Interviewer: An isoleucine in a loop of our target, a bacterial DUF4160 domain-containing protein, sits where a nanobody's CDR1 and CDR2 come together.

The target sequence is: MVGLKATLSNCRIYIYPGDHNPPHFHLRGPNSRALVDLVTLEVIAGQASRSDLAEVRAWAARAENLALLVSEWRRLNERD

The starting nanobody is: QLQLQESGPGLVKPSETLSLTCTVSGGSVSDIDVVWGWIRQPPGKGLEWIGHINSGRRTWYEPSLENRVTISVDTSKNQFSLKLSSVTAADTAVYYCARYSVGDPGDHRGQGTLVTVSS

The predicted pose of the binder on its target:
Amino acid sequence: MVGLKATLSNCRIYIYPGDHNPPHFHLRGPNSRALVDLVTLEVIAGQASRSDLAEVRAWAARAENLALLVSEWRRLNERD
Amino acid sequence: QLQLQESGPGLVKPSETLSLTCTVSGGSVSDIDVVWGWIRQPPGKGLEWIGHINSGRRTWYEPSLENRVTISVDTSKNQFSLKLSSVTAADTAVYYCARYSVGDPGDHRGQGTLVTVSS
């Protein structure tokens, strides 16, 4: 799927090209449809279930997973 | 159809407050799936994010501007606003209001309005 960066238990994480600052990702699943701040991991818009947010935050707390999202955001939305 | 229109003074004196309003038509500033934002483009530079506000009136600001910026919403007029205090020549830019949604990657921007900070 276009923009898909990770598949978790009941939701998926997407980062798209041509998106706006500040860095964020889209969280999508049966119980969540939200924009989430990449730095703070707070919901910016939409909604996400408590369990999906907990899982996303635990997954992103691992350094390699956060680095994946940061590198993908930069690749798709920043100019070097 | 969705439209965003910036309005406000095009000339602001140094040390004063830059104040802009975005009027939204074809959508609602109260939409839970949307954040409303302000961005700017100084002459000869790229776009700079200023901040955004969601339907719950939670705000996020660019850290370097945080102490000078206020973004607010007026639901009765279907508008949101920017105030940037203590301006200098460095704040001269084309200012855009913008809409970001959960269902559509990227932004939808107004036409932009030039604000010049000058004596």
């Amino acid at each position: 799927m276009v923009g898909l960066k990770a598949t978790l238990s009941n939701c998926r994480i997407y980062i798209y090209p041509g998106d706006h600052n500040p860095p964020h990702f889209h969280l999508r699943g049966p119980n969540s449809r939200a924009l989430v701040d990449l730095v703070t991991l707070e919901v910016i818009a939409g909604q996400a279930s408590r369990s999906d947010l907990a899982e996303v935050r635990a997954w992103a707390a691992r350094a390699e997973n956060l680095a994946l999202l940061v590198s993908e955001w930069r690749r798709l939305n920043e100019r070097d | 159809q969705l439209q965003l229109q910036e309005s406000g003074p095009g000339l602001v004196k140094p040390s004063e407050t830059l104040s802009l309003t975005c009027t939204v038509s074809g959508g609602s500033v109260s939409d839970i799936d949307v954040v409303w934002g302000w961005i700017r483009q100084p002459p000869g530079k790229g776009l700079e994010w200023i901040g955004h506000i969601n339907s719950g009136r939670r705000t996020w600001y660019e850290p370097s501007l945080e102490n000078r910026v206020t973004i607010s919403v007026d639901t009765s007029k279907n508008q949101f606003s920017l105030k940037l205090s203590s301006v200098t020549a460095a704040d001269t830019a084309v200012y855009y209001c913008a809409r970001y949604s959960v269902g559509d990657p990227g932004d939808h921007r107004g036409q932009g309005t030039l604000v010049t900070v000058s004596s």

How do they meet?

Designer: Every structure and outcome here is computed rather than measured. Numbering each chain sequentially, that isoleucine is target I44. Binder V35 and W60 rest against it, and binder N54 hydrogen-bonds to its backbone. CDR3 lies along the target's strands, while framework W49 meets the loop carrying target N21 and P22.

Interviewer: What comes of Y100->Q with G103->D, both in CDR3?

Designer: The pair is predicted to bind far better and becomes the current lead. Y100 leans on target H20, whereas Q100 hydrogen-bonds to target H24. G103 only grazes target R28 and R33, but D103 makes a backbone hydrogen bond to R28 and a salt bridge with R33. Binder H52 loses its packing on target P22. An acid plausibly suits those arginines, though neither mutation can take the credit alone.

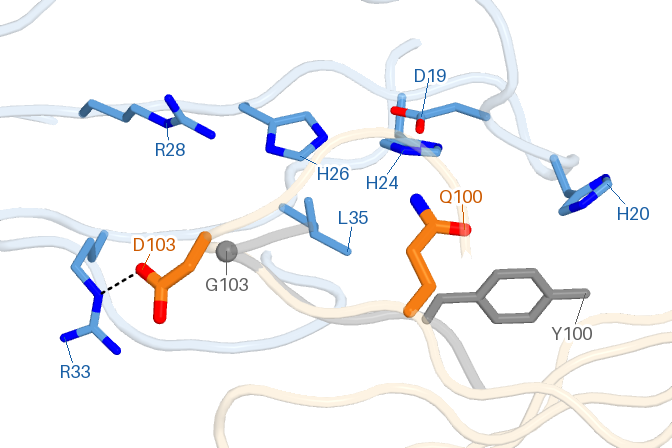
Y100->Q and G103->D near target H20, H24, R28 and R33, with old side chains gray, new ones orange and target residues blue. Throughout, dashed lines are the polar contacts of just the one model drawn; the text follows the consensus of the predictions, so the two can differ.

Interviewer: And D104->L with G106->A, in the same loop?

Designer: Computed binding goes down sharply. Position 104 only brushes target H26 and R28 with either side chain. G106 has a backbone hydrogen bond to target D19, which A106 lacks. Glycine may allow a backbone shape that alanine resists, but the mutations aren't separated here.

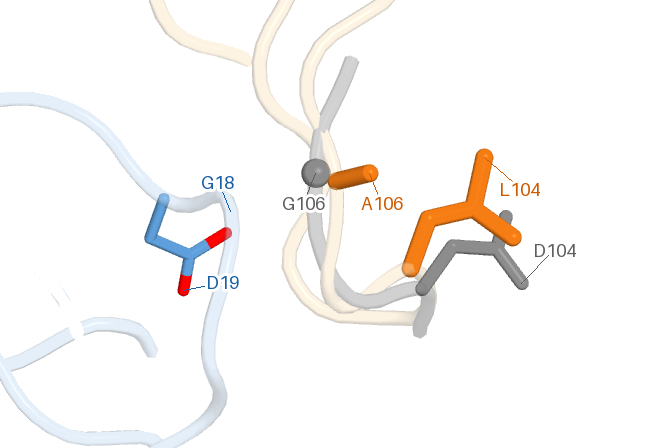
G106->A and D104->L, shown with target G18 and D19.

Interviewer: What about Q100->N?

Designer: It is predicted to bind far worse. Asparagine has the same amide on a chain one carbon shorter, and it hydrogen-bonds to target D19 instead of H24. Binder H52 regains its contact with target P22. I infer that glutamine's reach toward H24 matters.

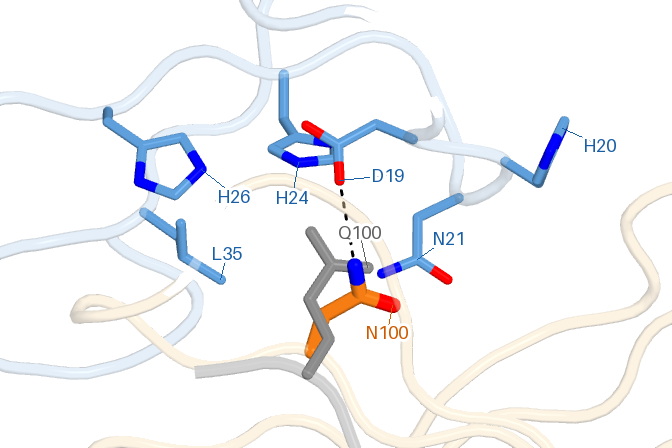
Q100->N among target D19, H20, N21 and H24.

Interviewer: And Q100->R?

Designer: Predicted binding is reduced. Arginine lies against target H24 and L35 and hydrogen-bonds to the backbone of target H20, while binder H52 again meets target P22. Like tyrosine and asparagine, it lacks the hydrogen bond to H24, which suggests that placing the polar group counts for more than length alone. Q100 stays.

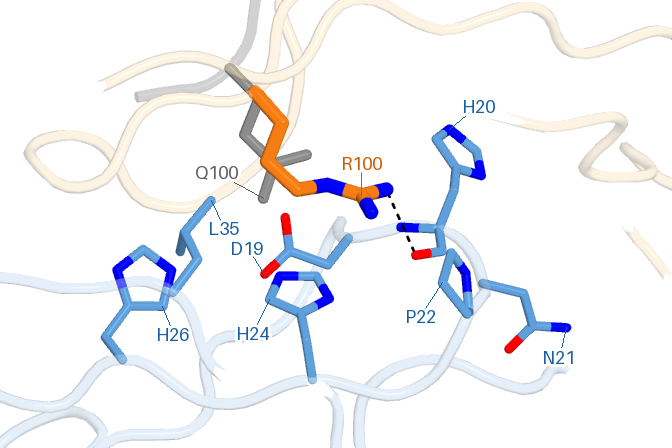
Q100->R beside target H20, H24 and L35.

Interviewer: How does R58->E in CDR2 fare alongside D107->L in CDR3?

Designer: That design is less likely to bind, by the model. R58 forms a salt bridge with target E42, and E58 puts a negative charge beside that acid instead. L107 replaces a hydrogen bond to target H20 with packing. Binder Q100 also loses its bond to target H24, while binder H52 picks up target P22. Charge repulsion is a likely contributor, though it isn't isolated.

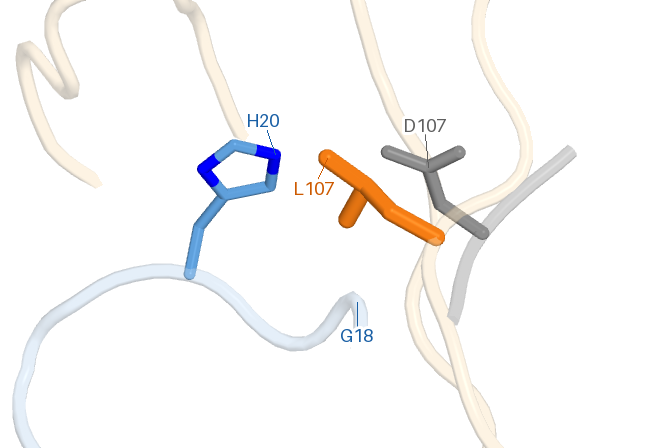
D107->L next to target G18 and H20.

Interviewer: What happens with W60->Q in CDR2 plus V102->I in CDR3?

Designer: The combination is computed to be strongly unfavorable. In the current lead, W60 covers target P22 and I44. V102 nestles among target R33, A34, L35 and A45, with backbone hydrogen bonds to target H26 and R28. The variant can't be placed reliably on the target, so there are no new contacts to interpret.

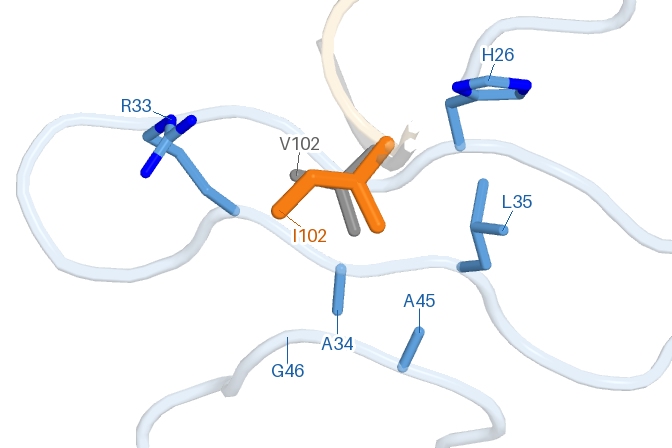
V102->I with target H26, R33, A34, L35 and A45.

Interviewer: And V102->W by itself?

Designer: Predicted binding is greatly reduced, again with no trustworthy arrangement of the complex. Tryptophan's double ring is probably too large for the space valine occupies against the target's strands.

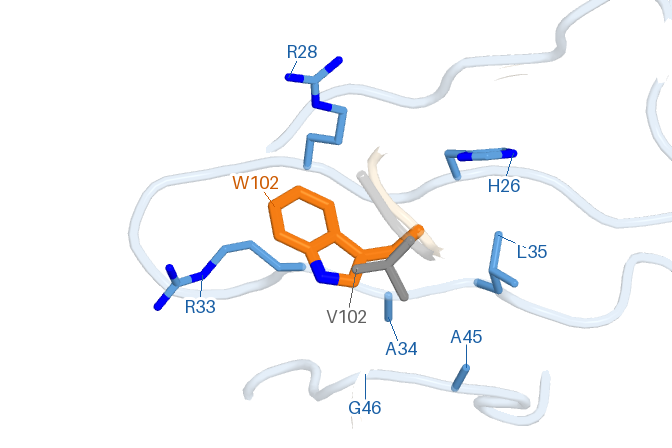
V102->W with target H26, R28, R33, L35 and A45.

Interviewer: What does V102->P do?

Designer: It is predicted to bind much worse. Proline keeps the backbone bond to target H26 and the packing on target R33, A34 and L35, but loses the R28 bond and the A45 contact. Binder Q100 also lets go of target H24. Proline's ring constrains the backbone and may fill this space less well than valine.

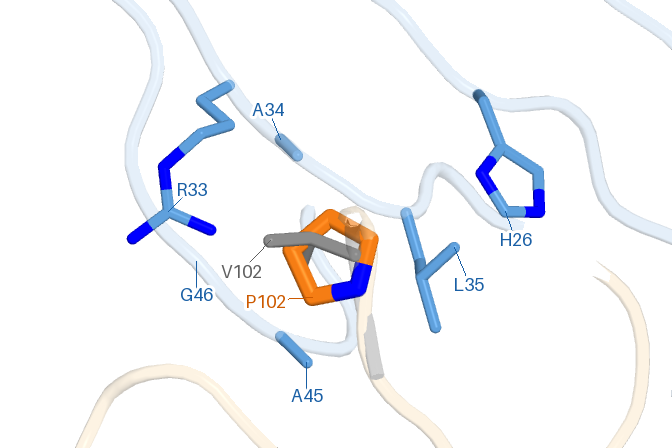
V102->P amid target H26, R33, A34, L35 and A45.

Interviewer: Suppose V102->P comes with D104->L?

Designer: Computed binding goes down steeply from the current lead. This time P102 keeps the backbone bonds to both target H26 and R28, but still misses target A45. L104, like the aspartate, hardly reaches the target. So a lost R28 bond can't explain both proline rounds, and side-chain fit remains a possibility.

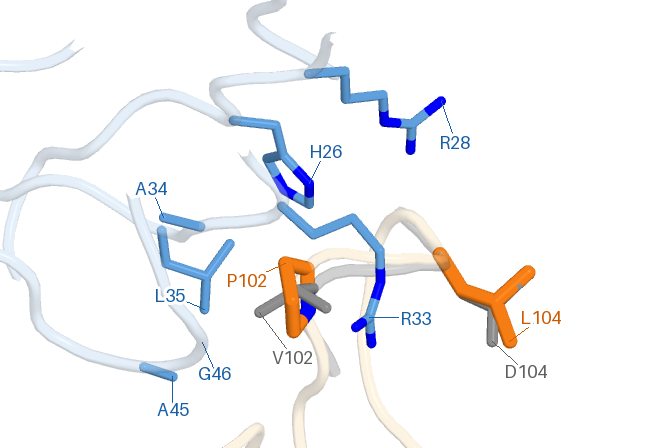
V102->P and D104->L near target H26, R28, R33 and A45.

Interviewer: Over in CDR1, what about V35->Y?

Designer: By the model, it is far less likely to bind. In the current lead, binder V35 sits at the edge of contact with target L35, I44 and A45. The tyrosine variant has no dependable placement. Light contact evidently needn't mean spare room, and the ring may crowd the interface or the nanobody's own loops.

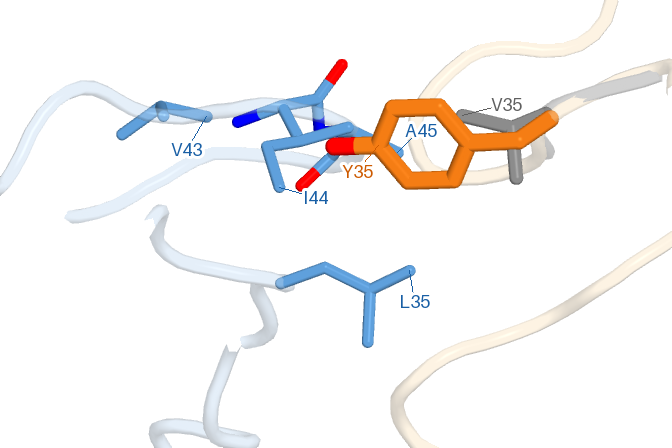
V35->Y laid onto the earlier design's pose, with target L35, V43, I44 and A45.

Interviewer: And D33->F, also in CDR1?

Designer: Predicted binding is improved, and this becomes the current lead, keeping Q100 and D103. Binder D33 has a salt bridge with target R33, while F33 lies against that arginine and target G46. Aromatic rings can pack well on arginine and on glycine's exposed backbone. With binder D103 already pairing with the charge, a second acid may be worth less than that surface.

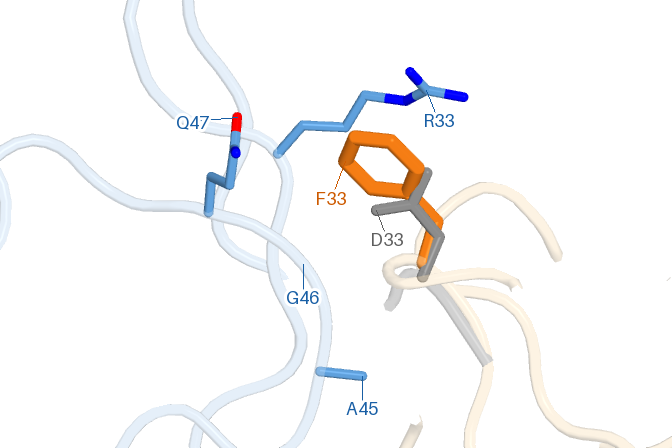
D33->F beside target R33, A45, G46 and Q47.

Interviewer: What follows from N54->L in CDR2?

Designer: It is computed to be highly unfavorable. Leucine is similar in size, but its side chain can't make asparagine's hydrogen bond to the backbone of target I44, and it rests on target A45 instead. Binder W49 gains a bond to the backbone of target N21, and binder D107 settles against target H20. Those gains apparently don't replace a polar partner for I44.

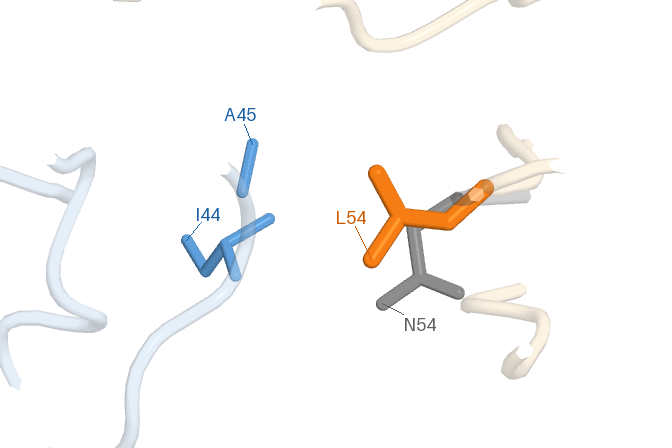
N54->L next to target I44 and A45.

Interviewer: How does V102->I do on its own?

Designer: It is predicted to bind far worse. Isoleucine keeps the backbone bonds to target H26 and R28 and all of valine's packing partners, so the contacts don't explain the result. My inference is that the space is too snug for even one added carbon.

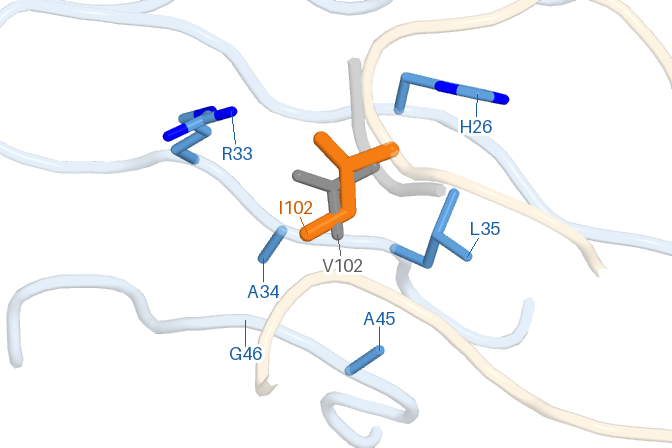
V102->I among target H26, R33, A34, L35 and A45.

Interviewer: And V102->M?

Designer: Computed binding goes down a long way. Methionine touches the same target residues through its side chain, but both it and binder D103 lose their backbone bonds to target R28. The longer, unbranched chain may nudge CDR3 off the strand. All the replacements here are consistent with a site that fits valine's size and shape closely.

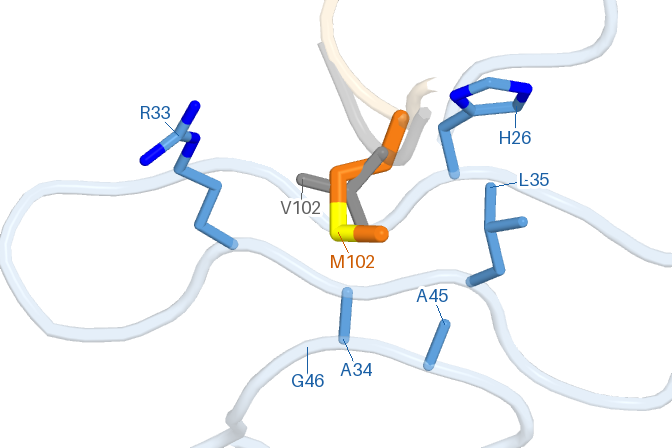
V102->M amid target H26, R33, A34, L35 and A45.

Interviewer: What about V34->M in CDR1?

Designer: Predicted binding is essentially unchanged, so V34 stays. Either side chain only skims target A45, which suggests a peripheral position. Binder I39 gains packing on target H20, and binder W49 a bond to the backbone of target N21, without evident benefit.

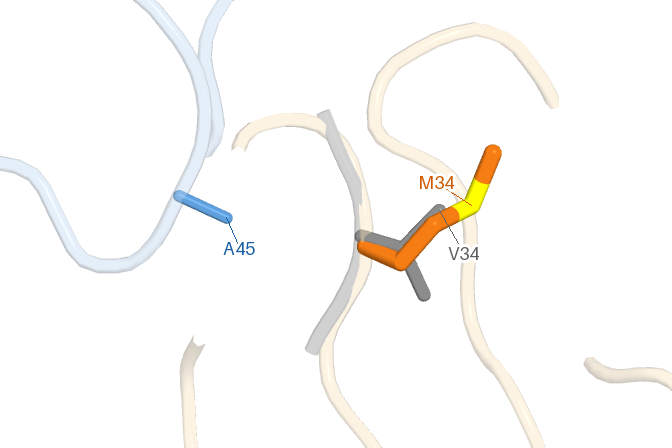
V34->M near target A45.

Interviewer: And D107->G in CDR3?

Designer: Computed binding stays about level, and the mutation isn't kept. D107 hydrogen-bonds to target N21 but sits near the like charge of target D19. Glycine removes both features, and binder Q100 loses a bond it makes to D19 in the current lead. Relieved repulsion and lost bonds may roughly cancel.

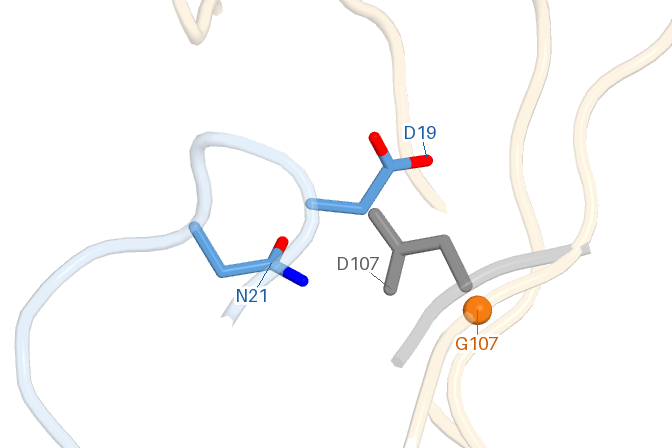
D107->G beside target D19 and N21.

Interviewer: Which design ranks highest overall?

Designer: The one carrying D33->F, Y100->Q and G103->D. It is predicted to bind far better than the start, with a confidently modelled interface.

Its sequence is: QLQLQESGPGLVKPSETLSLTCTVSGGSVSDIFVVWGWIRQPPGKGLEWIGHINSGRRTWYEPSLENRVTISVDTSKNQFSLKLSSVTAADTAVYYCARQSVDDPGDHRGQGTLVTVSS

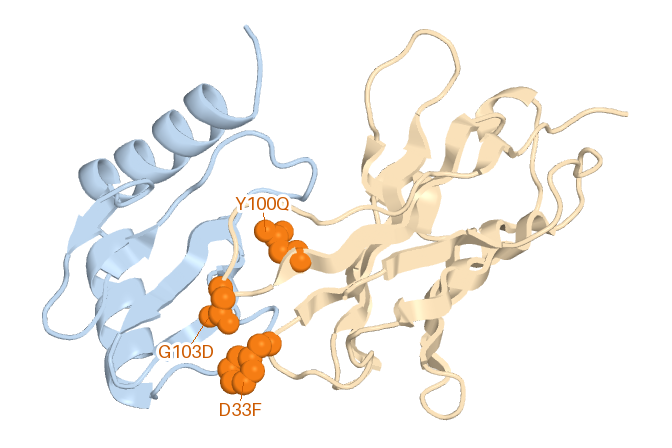
The whole final complex, with the target pale blue, the binder pale orange and the side chains from D33->F, Y100->Q and G103->D as orange spheres.

Interviewer: So what does this target want from a binder?

Designer: In CDR3, the predictions favor valine at 102, with its backbone bonded to target H26 and R28. They favor glutamine at 100, reaching target D19, N21 and H24, together with an aspartate at 103 facing target R33, although that acid is never assessed alone. In CDR1, they prefer phenylalanine to aspartate at 33, against target R33 and G46. In CDR2, they favor an amide at 54 for the backbone of target I44. Binder W60 on I44 and binder R58 opposite target E42 also look worth keeping, as does binder G106, though that evidence comes from paired mutations.

The predictions argue against proline or anything larger than valine at binder position 102, asparagine or arginine at 100, a bulky ring at 35, a nonpolar side chain at 54, and probably an acid at 58. Binder positions 34 and 107 look more forgiving, tolerating methionine and glycine respectively.